# Refining a minibinder against a nucleotidyltransferase domain-containing protein

The target is a nucleotidyltransferase domain-containing protein from the Bacteroidota/Chlorobiota group.

Target sequence: MPYGLSENILRQLTAVFDKYIQINEVILYGSRAKGNYNEGSDIDLTIVGDQLDFSILQQVNTDIDQLNLPWLFDISDYKTINNKKLIDHINRVGITIYKEEQ

Starting minibinder: DSEKAEKIYEKVEEDIEEMIEELRELVEENNYDISIVAEVVQKIKKFKTEIIEEVKDKLSEKQLYKVQDILVKNFKPYLKNLYEKLLEEN

The two are predicted to dock like this:
Amino acid sequence: MPYGLSENILRQLTAVFDKYIQINEVILYGSRAKGNYNEGSDIDLTIVGDQLDFSILQQVNTDIDQLNLPWLFDISDYKTINNKKLIDHINRVGITIYKEEQ
Amino acid sequence: DSEKAEKIYEKVEEDIEEMIEELRELVEENNYDISIVAEVVQKIKKFKTEIIEEVKDKLSEKQLYKVQDILVKNFKPYLKNLYEKLLEEN
């Protein structure tokens, strides 16, 4: 199971992301992307999308919460991240778990 | 404007502290059983949604991202530390 996420869980997440044309890519980062996580570790996601705004981000959060998964998802909008260390981390260890088909 | 937003951030911080205390009581009431983590997670999710709903009409989009950061910065380390303690006790 990649990053502690089963194929079934990844499929549920994909079904949520597919609802939003504004989502171009979703990148997993943090401890799960590095492989040094435990069962309680948060799932750190950042979403790439030029048309993404806070309202859409909140809708995504709500949809994921409704899956009743046993983790907190930390979901951010990639273009709003100002922390250079965080951007470097995401670019170095980030794993694309969803990408809109071209 | 900025001063109003700062008062909102302070209130959110206070509400978070109160919620964390409630979570500590919940964990204690359940004798530090690791199975309580799922309920703790669901309570945090509900709390975060309620905070955003309460403040969304009072803040700009940039300020709402700030509230989201405040929520993450407080709950992420709490949950990590809680899980570590529960593993130690179980």

Nothing here is measured at the bench: the structures and the effects on binding are all computed predictions.

## Around the target's Leu72 and Phe54

Round 1 makes the substitution Lys48→Arg in the binder's second helix, where the lysine only grazes target Phe73. This is predicted to boost binding greatly, and the variant becomes the parent sequence, the one on which new substitutions are made. Arg48 rests against target Leu72, hydrogen-bonds to the backbone of Phe73 and forms a salt bridge with Asp74. Arginine's longer reach and broad guanidinium group probably let it engage acceptors that lysine misses.

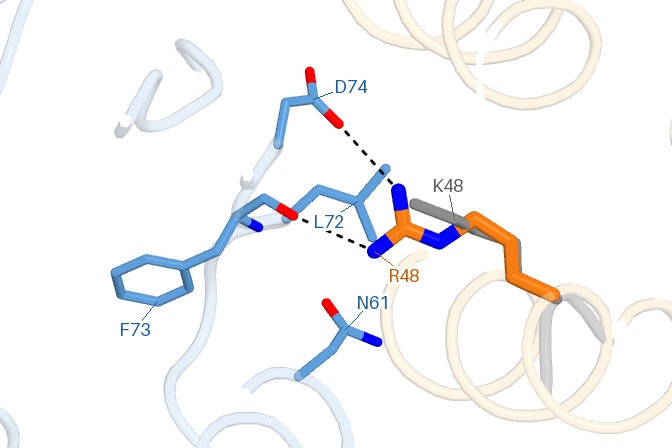
Lys48→Arg, with the old side chain in gray, the new one in orange, and target Asn61, Leu72, Phe73 and Asp74 in blue. These views use one predicted model apiece and draw its polar contacts as dashes; a bond that most other predictions lack is treated as absent in the text.

Round 2 tries Tyr65→Phe in the third helix. The tyrosine lies against target Phe54, Asp77 and Thr80, with hydrogen bonds to Asp77 and the Phe54 backbone. The variant is inferior by the score, so Tyr65 stays. Phenylalanine keeps the same neighbors but loses the hydrogen bonds. A large ring with no polar tip may sit poorly beside that aspartate, which does not mean every residue here needs a hydroxyl.

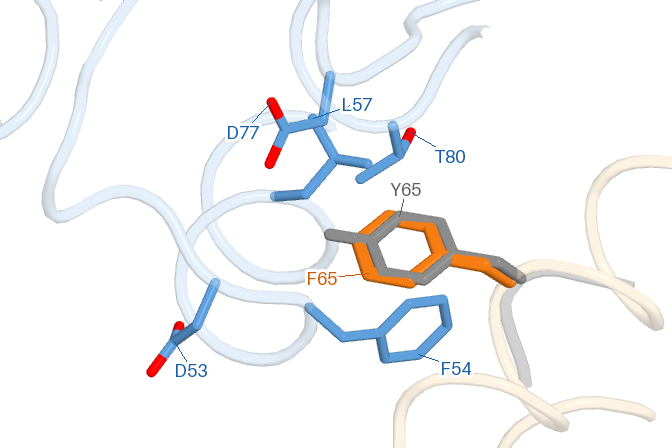
Tyr65→Phe beside target Phe54, Asp77 and Thr80.

In round 3, Lys45→Tyr replaces a second-helix lysine that runs along target Asp65 and Leu72 and donates hydrogen bonds to the backbone of Leu69 and Trp71. It is predicted to impair binding severely and is dropped. Tyr45 still touches target Asp65 and Leu72, but bonds to the Phe73 backbone instead. Binder Gln42 and Arg48 lose their own backbone bonds, and binder Ile44 leaves target Leu72. The loop's carbonyls seem suited to a flexible, positively charged donor, while a rigid ring apparently unsettles its neighbors.

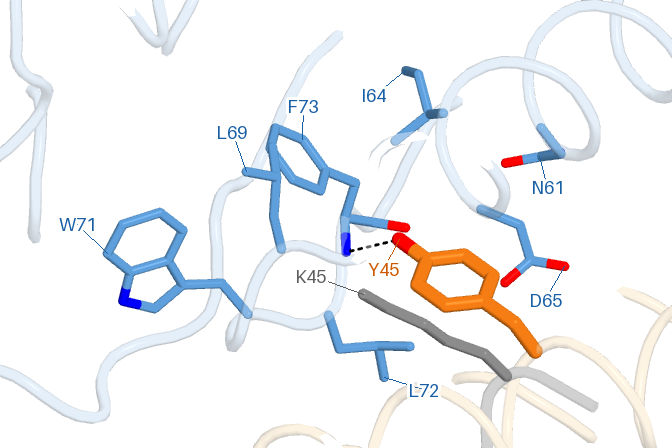
Lys45→Tyr among target Asp65, Leu69, Trp71, Leu72 and Phe73.

Round 4 tests Leu79→Met, at a third-helix position that leans on target Leu72. Predicted binding is essentially unchanged, and the leucine stays. Methionine makes the same contact, while binder Val41 picks up target Pro70. Either hydrophobic side chain appears to cover this spot adequately.

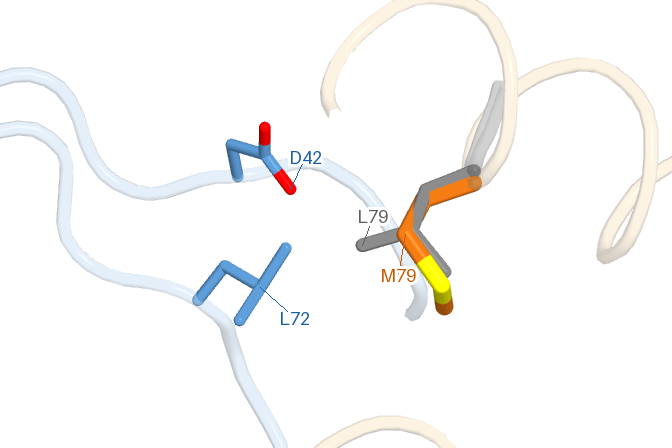
Leu79→Met near target Asp42 and Leu72.

Round 5 makes the same exchange earlier in that helix, Leu64→Met, where the leucine touches target Phe54. The variant is level with the parent sequence by the score and is not kept. Met64 also meets the ring, so its extra flexibility seems to add nothing.

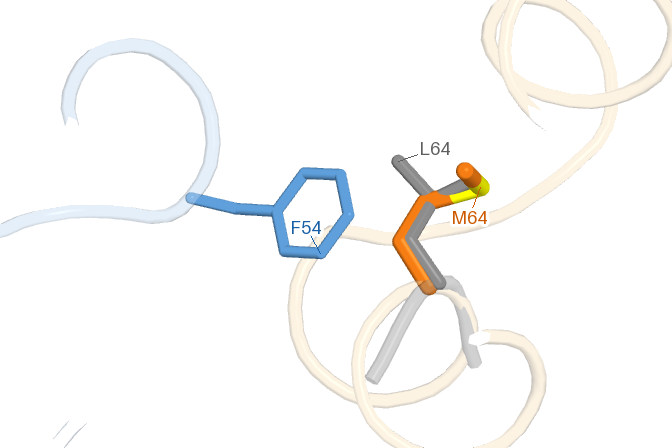
Leu64→Met against target Phe54.

## The target's acidic patch and adjoining strand

Round 6 brings Lys76→Leu to the third helix, replacing a lysine that forms a salt bridge with target Asp44. The result is far inferior by the score, and Lys76 is retained. Leucine touches target Asp42 and Asp74 but cannot pair with their charges. Binder Arg48 also switches its salt bridge from target Asp74 to Asp65, and binder Gln42 and Tyr83 lose contact with target Leu69 and Asn38, respectively. The likely problem is a greasy side chain that shields clustered carboxylates from water and offers no countercharge.

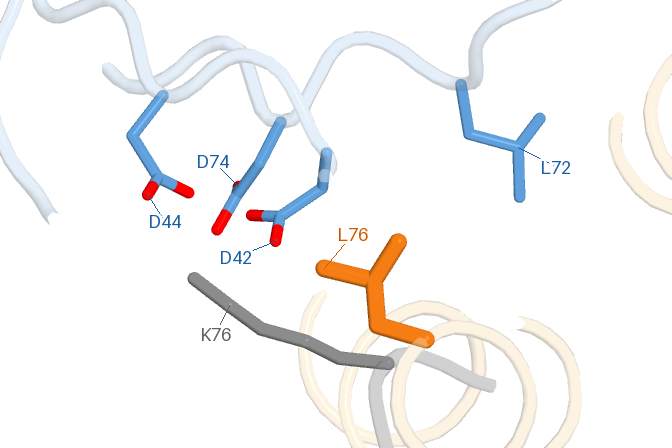
Lys76→Leu with target Asp42, Asp44, Leu72 and Asp74.

One helical turn away, round 7 introduces Val72→Met, where the binder's valine touches only target Asp74. This is predicted to improve binding, and it joins the parent sequence. Met72 keeps that contact and extends to target Leu72. Binder Lys76 now settles against target Asp42 and Asp74, while Arg48 trades its salt bridge with target Asp74 for one with Asp65. The longer, unbranched side chain plausibly fills space that valine leaves open.

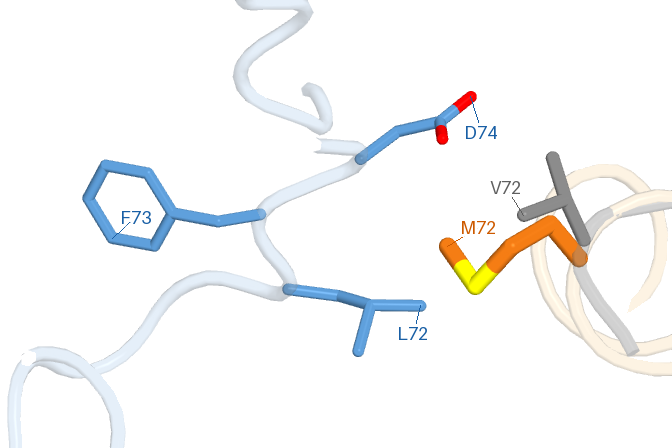
Val72→Met facing target Leu72, Phe73 and Asp74.

Round 8 tries Gln68→Tyr. This third-helix glutamine contacts target Phe54 and hydrogen-bonds to the backbone of Ile75. The score hardly distinguishes the variant from the parent sequence, which stays as it is. Tyrosine preserves those interactions and adds a hydrogen bond to target Asp74. That bond may do little more than repay the cost of displacing water from the carboxylate.

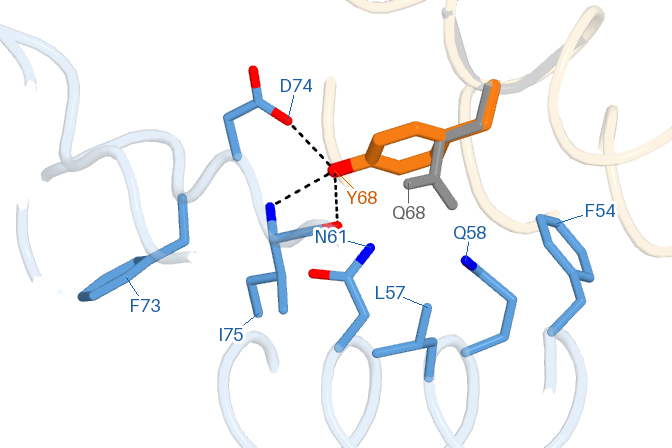
Gln68→Tyr near target Phe54, Asp74 and Ile75.

In round 9, Tyr83→Ser shrinks a residue near the end of the third helix that lies over target loop residues Asn38 and Gly40. No real change in binding is predicted, and the tyrosine stays. Serine just brushes target Gly40, while binder Val41 gains contact with target Leu72. The ring's contacts at this edge probably contribute little.

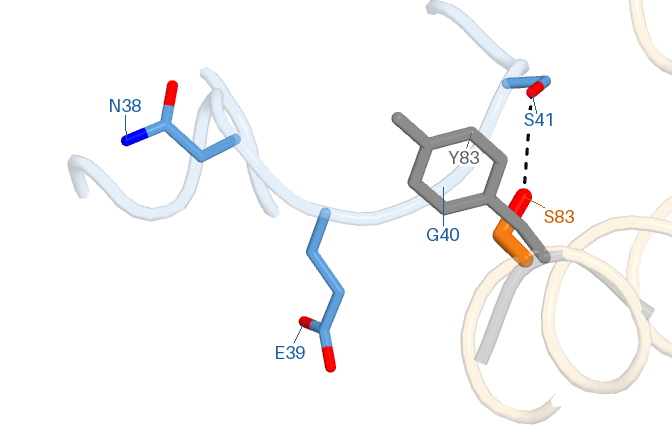
Tyr83→Ser beside target Asn38, Glu39, Gly40 and Ser41.

Round 10 returns to the glutamine that meets target Phe54 and the Ile75 backbone, with Gln68→His. It roughly ties with the parent sequence by the score and is set aside. Histidine gives up those interactions for a hydrogen bond to target Asp74, suggesting that this position can exchange one partner for another at little cost.

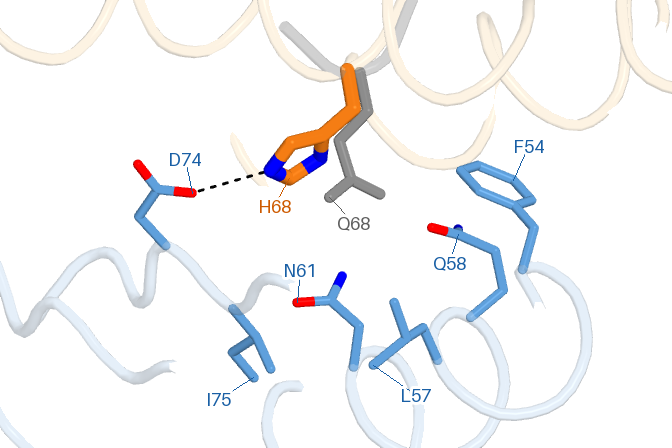
Gln68→His with target Phe54, Asp74 and Ile75.

## The target's Leu69 loop and Asp53 edge

Round 11 makes Gln42→Glu in the second helix, where the glutamine hydrogen-bonds to the backbone of target Leu69. Predicted binding stays about the same, so Gln42 remains. Glutamate cannot donate to a carbonyl and only skims target Asn68 and Leu69, and binder Lys45 loses its contact with target Leu72. The glutamine's bond therefore looks dispensable.

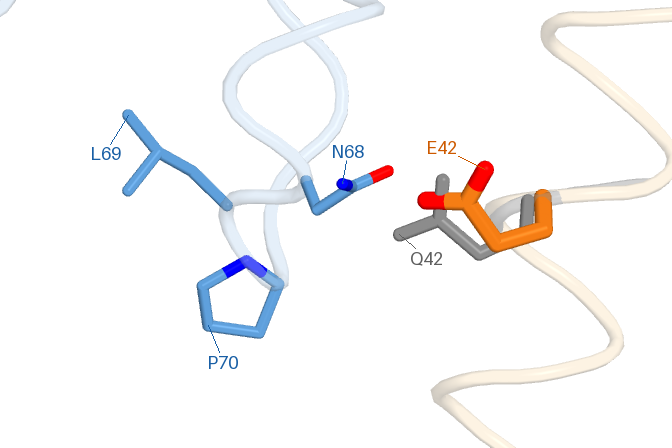
Gln42→Glu next to target Asn68, Leu69 and Pro70.

Round 12 tests Glu61→Gln near the start of the third helix. The glutamate touches target Phe54 and bonds to its backbone, while sitting close to the like charge of target Asp53. The substitution is neutral by the score and is not adopted. Gln61 keeps the Phe54 interactions and rests against Asp53 without repulsion. Perhaps solvent already screens the two acids, leaving little to relieve.

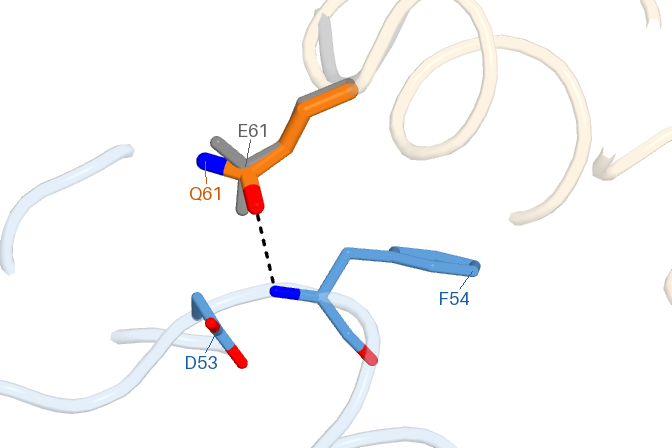
Glu61→Gln beside target Asp53 and Phe54.

Round 13 puts a shorter amide in the same place, Glu61→Asn, again replacing the acid by target Asp53 and Phe54. This is predicted neither to boost nor to diminish binding, and the parent sequence stands. Asparagine scarcely reaches Phe54, while binder Tyr65 gains contact with target Leu57. Unless that gain compensates, binder position 61 seems to supply little.

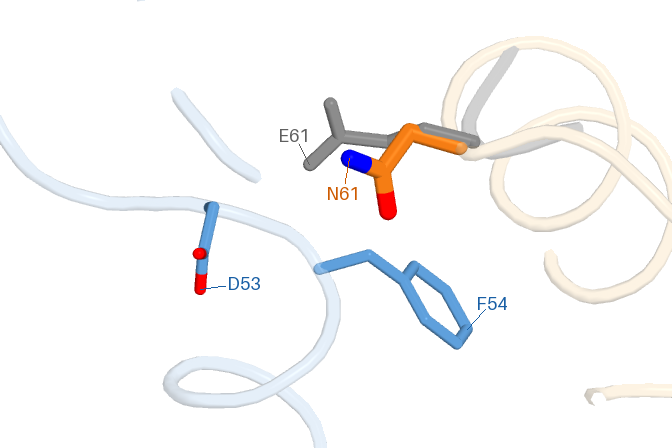
Glu61→Asn with target Asp53 and Phe54.

In round 14, Tyr65→Ile replaces the ring that touches target Phe54, Asp77 and Thr80 and hydrogen-bonds to Asp77 and the Phe54 backbone. The variant is comparable by the score, and Tyr65 is kept. Isoleucine contacts target Phe54 and Thr80 with no hydrogen bonds. Elsewhere in the binder, Lys76 gains a salt bridge to target Asp42, Glu61 is no longer close to target Asp53, and Gln68 comes off target Phe54. So lost hydrogen bonds alone cannot explain round 2. Isoleucine may escape phenylalanine's penalty because it does not press a nonpolar surface against target Asp77.

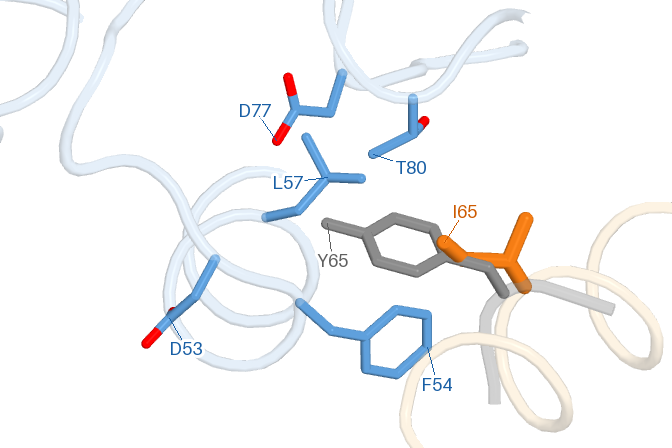
Tyr65→Ile near target Phe54, Asp77 and Thr80.

## The target's Asp74 strand and its flanks

Round 15 combines Glu28→Lys, Val37→Phe and Gln68→Tyr. Binder Glu28, in the first helix, and Val37, in the second, have no consistent contact with the target, while Gln68 meets target Phe54 and the Ile75 backbone. Together the substitutions are predicted to improve binding, and all three enter the parent sequence.

Lys28 still makes no lasting contact, Phe37 reaches target Gly40, and Tyr68 again adds a bond to target Asp74. Binder Tyr65 gives up its hydrogen bonds and shifts from target Asp77 to Leu57. Glycine leaves the backbone exposed for a ring to lie on, and Lys28 could make the binder's overall charge better suited to an acidic target. Neither is tested alone, however, and Tyr68 by itself is neutral in round 8, so the gain belongs to the combination.

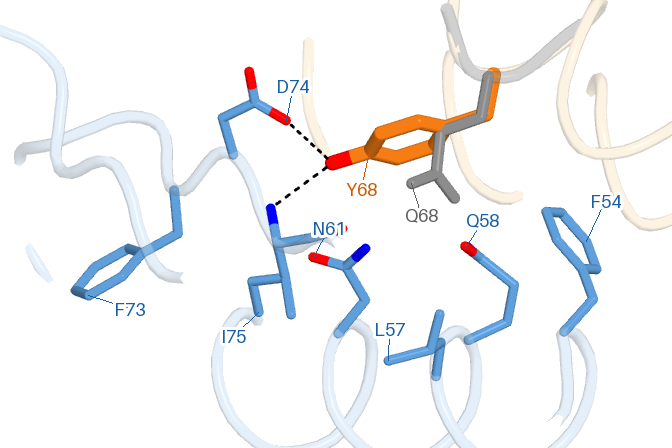
Gln68→Tyr among target Phe54, Leu57, Asp74 and Ile75.

Round 16 applies Met72→Val, restoring the starting residue where the binder's methionine spans target Leu72 and Asp74. This is predicted to diminish binding sharply, so Met72 stays. Valine reaches only Asp74, and binder Tyr68 loses its hydrogen bond to that aspartate while Lys76 stops resting against it. Binder Tyr65 recovers its hydrogen bonds and Arg48 regains target Leu72, evidently without making up the difference. Together with round 7, this suggests that methionine both fills space and helps position its neighbors.

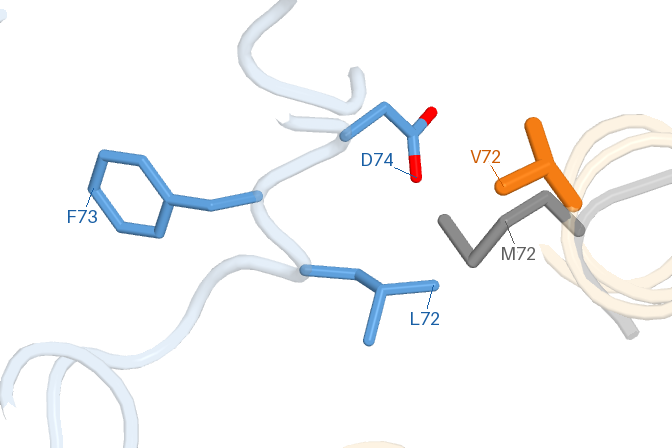
Met72→Val facing target Leu72, Phe73 and Asp74.

Round 17 tries Glu61→Asp, shortening the acid that contacts target Phe54 and sits near Asp53. Predicted binding holds steady, and the substitution is not carried forward. Aspartate reproduces the glutamate's interactions, including the like-charge approach. Binder Tyr65 regains its bonds to target Asp77 and the Phe54 backbone as Tyr68 loses its bond to target Asp74, possibly an even trade.

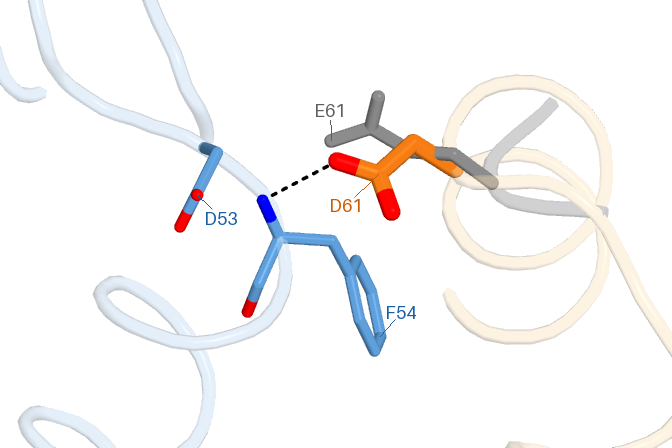
Glu61→Asp next to target Asp53 and Phe54.

Round 18 combines Leu64→Ile, Tyr68→Trp and Leu79→Ile along the third helix. The leucines touch target Phe54 and Leu72, respectively, and the tyrosine contacts Phe54 while bonding to target Asp74 and the Ile75 backbone. By the score the set is inferior, and it is discarded. The isoleucines keep their predecessors' partners. Trp68 still bonds to target Asp74 but leaves Phe54 and Ile75 for Asn61. Binder Ile52 loses target Phe54 and Gln58, although Lys76 gains a salt bridge to target Asp42. The bulky indole may loosen the fit around Phe54, or the β-branched isoleucines may suit the helix less well, but these effects cannot be separated.

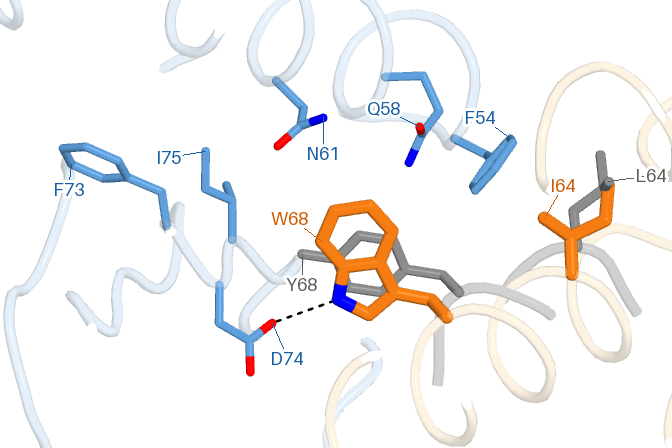
Tyr68→Trp and Leu64→Ile with target Phe54, Gln58, Asn61, Asp74 and Ile75.

## The interface as a whole

The best design is the parent sequence from round 15, carrying Glu28→Lys, Val37→Phe, Lys48→Arg, Gln68→Tyr and Val72→Met. It is far superior to the starting design by the score, and its interface is predicted with confidence.

Final sequence: DSEKAEKIYEKVEEDIEEMIEELRELVKENNYDISIFAEVVQKIKKFRTEIIEEVKDKLSEKQLYKVYDILMKNFKPYLKNLYEKLLEEN

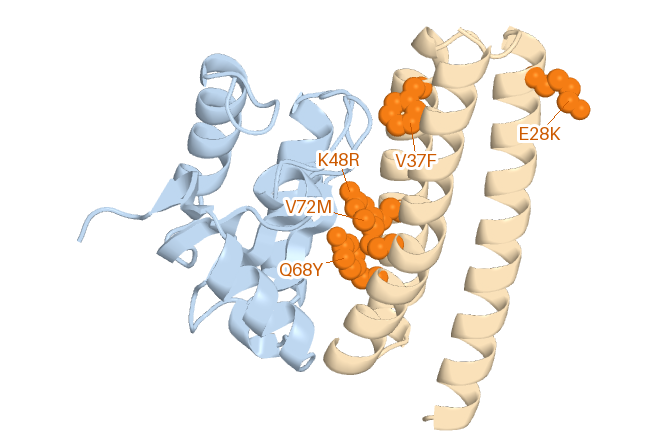
The final complex, with the target in pale blue, the binder in pale orange and the side chains that differ from the start as orange spheres.

The predictions favor a binder that meets this target's acidic side chains and exposed backbone with long, positively charged residues. Lys45 bonds to the backbone of target Leu69 and Trp71, Arg48 engages target Asn61, Asp65 and the Phe73 backbone, and Lys76 pairs with target Asp44 and Asp74. Between them, binder position 72 does best with a long, flexible hydrophobic residue that reaches target Leu72, with methionine preferred to valine in both backgrounds tested.

Around that center, the favored design covers target Leu72 with Val41 and Leu79, and target Phe54 with Ile52, Leu64, Tyr65 and Tyr68. Lys28, Phe37 and Tyr68 are supported as a gain only in combination. Binder positions 42, 61 and 83 tolerate the substitutions tried, and 64 and 79 accept methionine, but none of these changes offers a predicted benefit.

The predictions argue against a ring in place of Lys45, a nonpolar residue in place of Lys76, a short side chain at binder position 72 and phenylalanine at binder position 65. They also disfavor combining Trp68 with Ile64 and Ile79.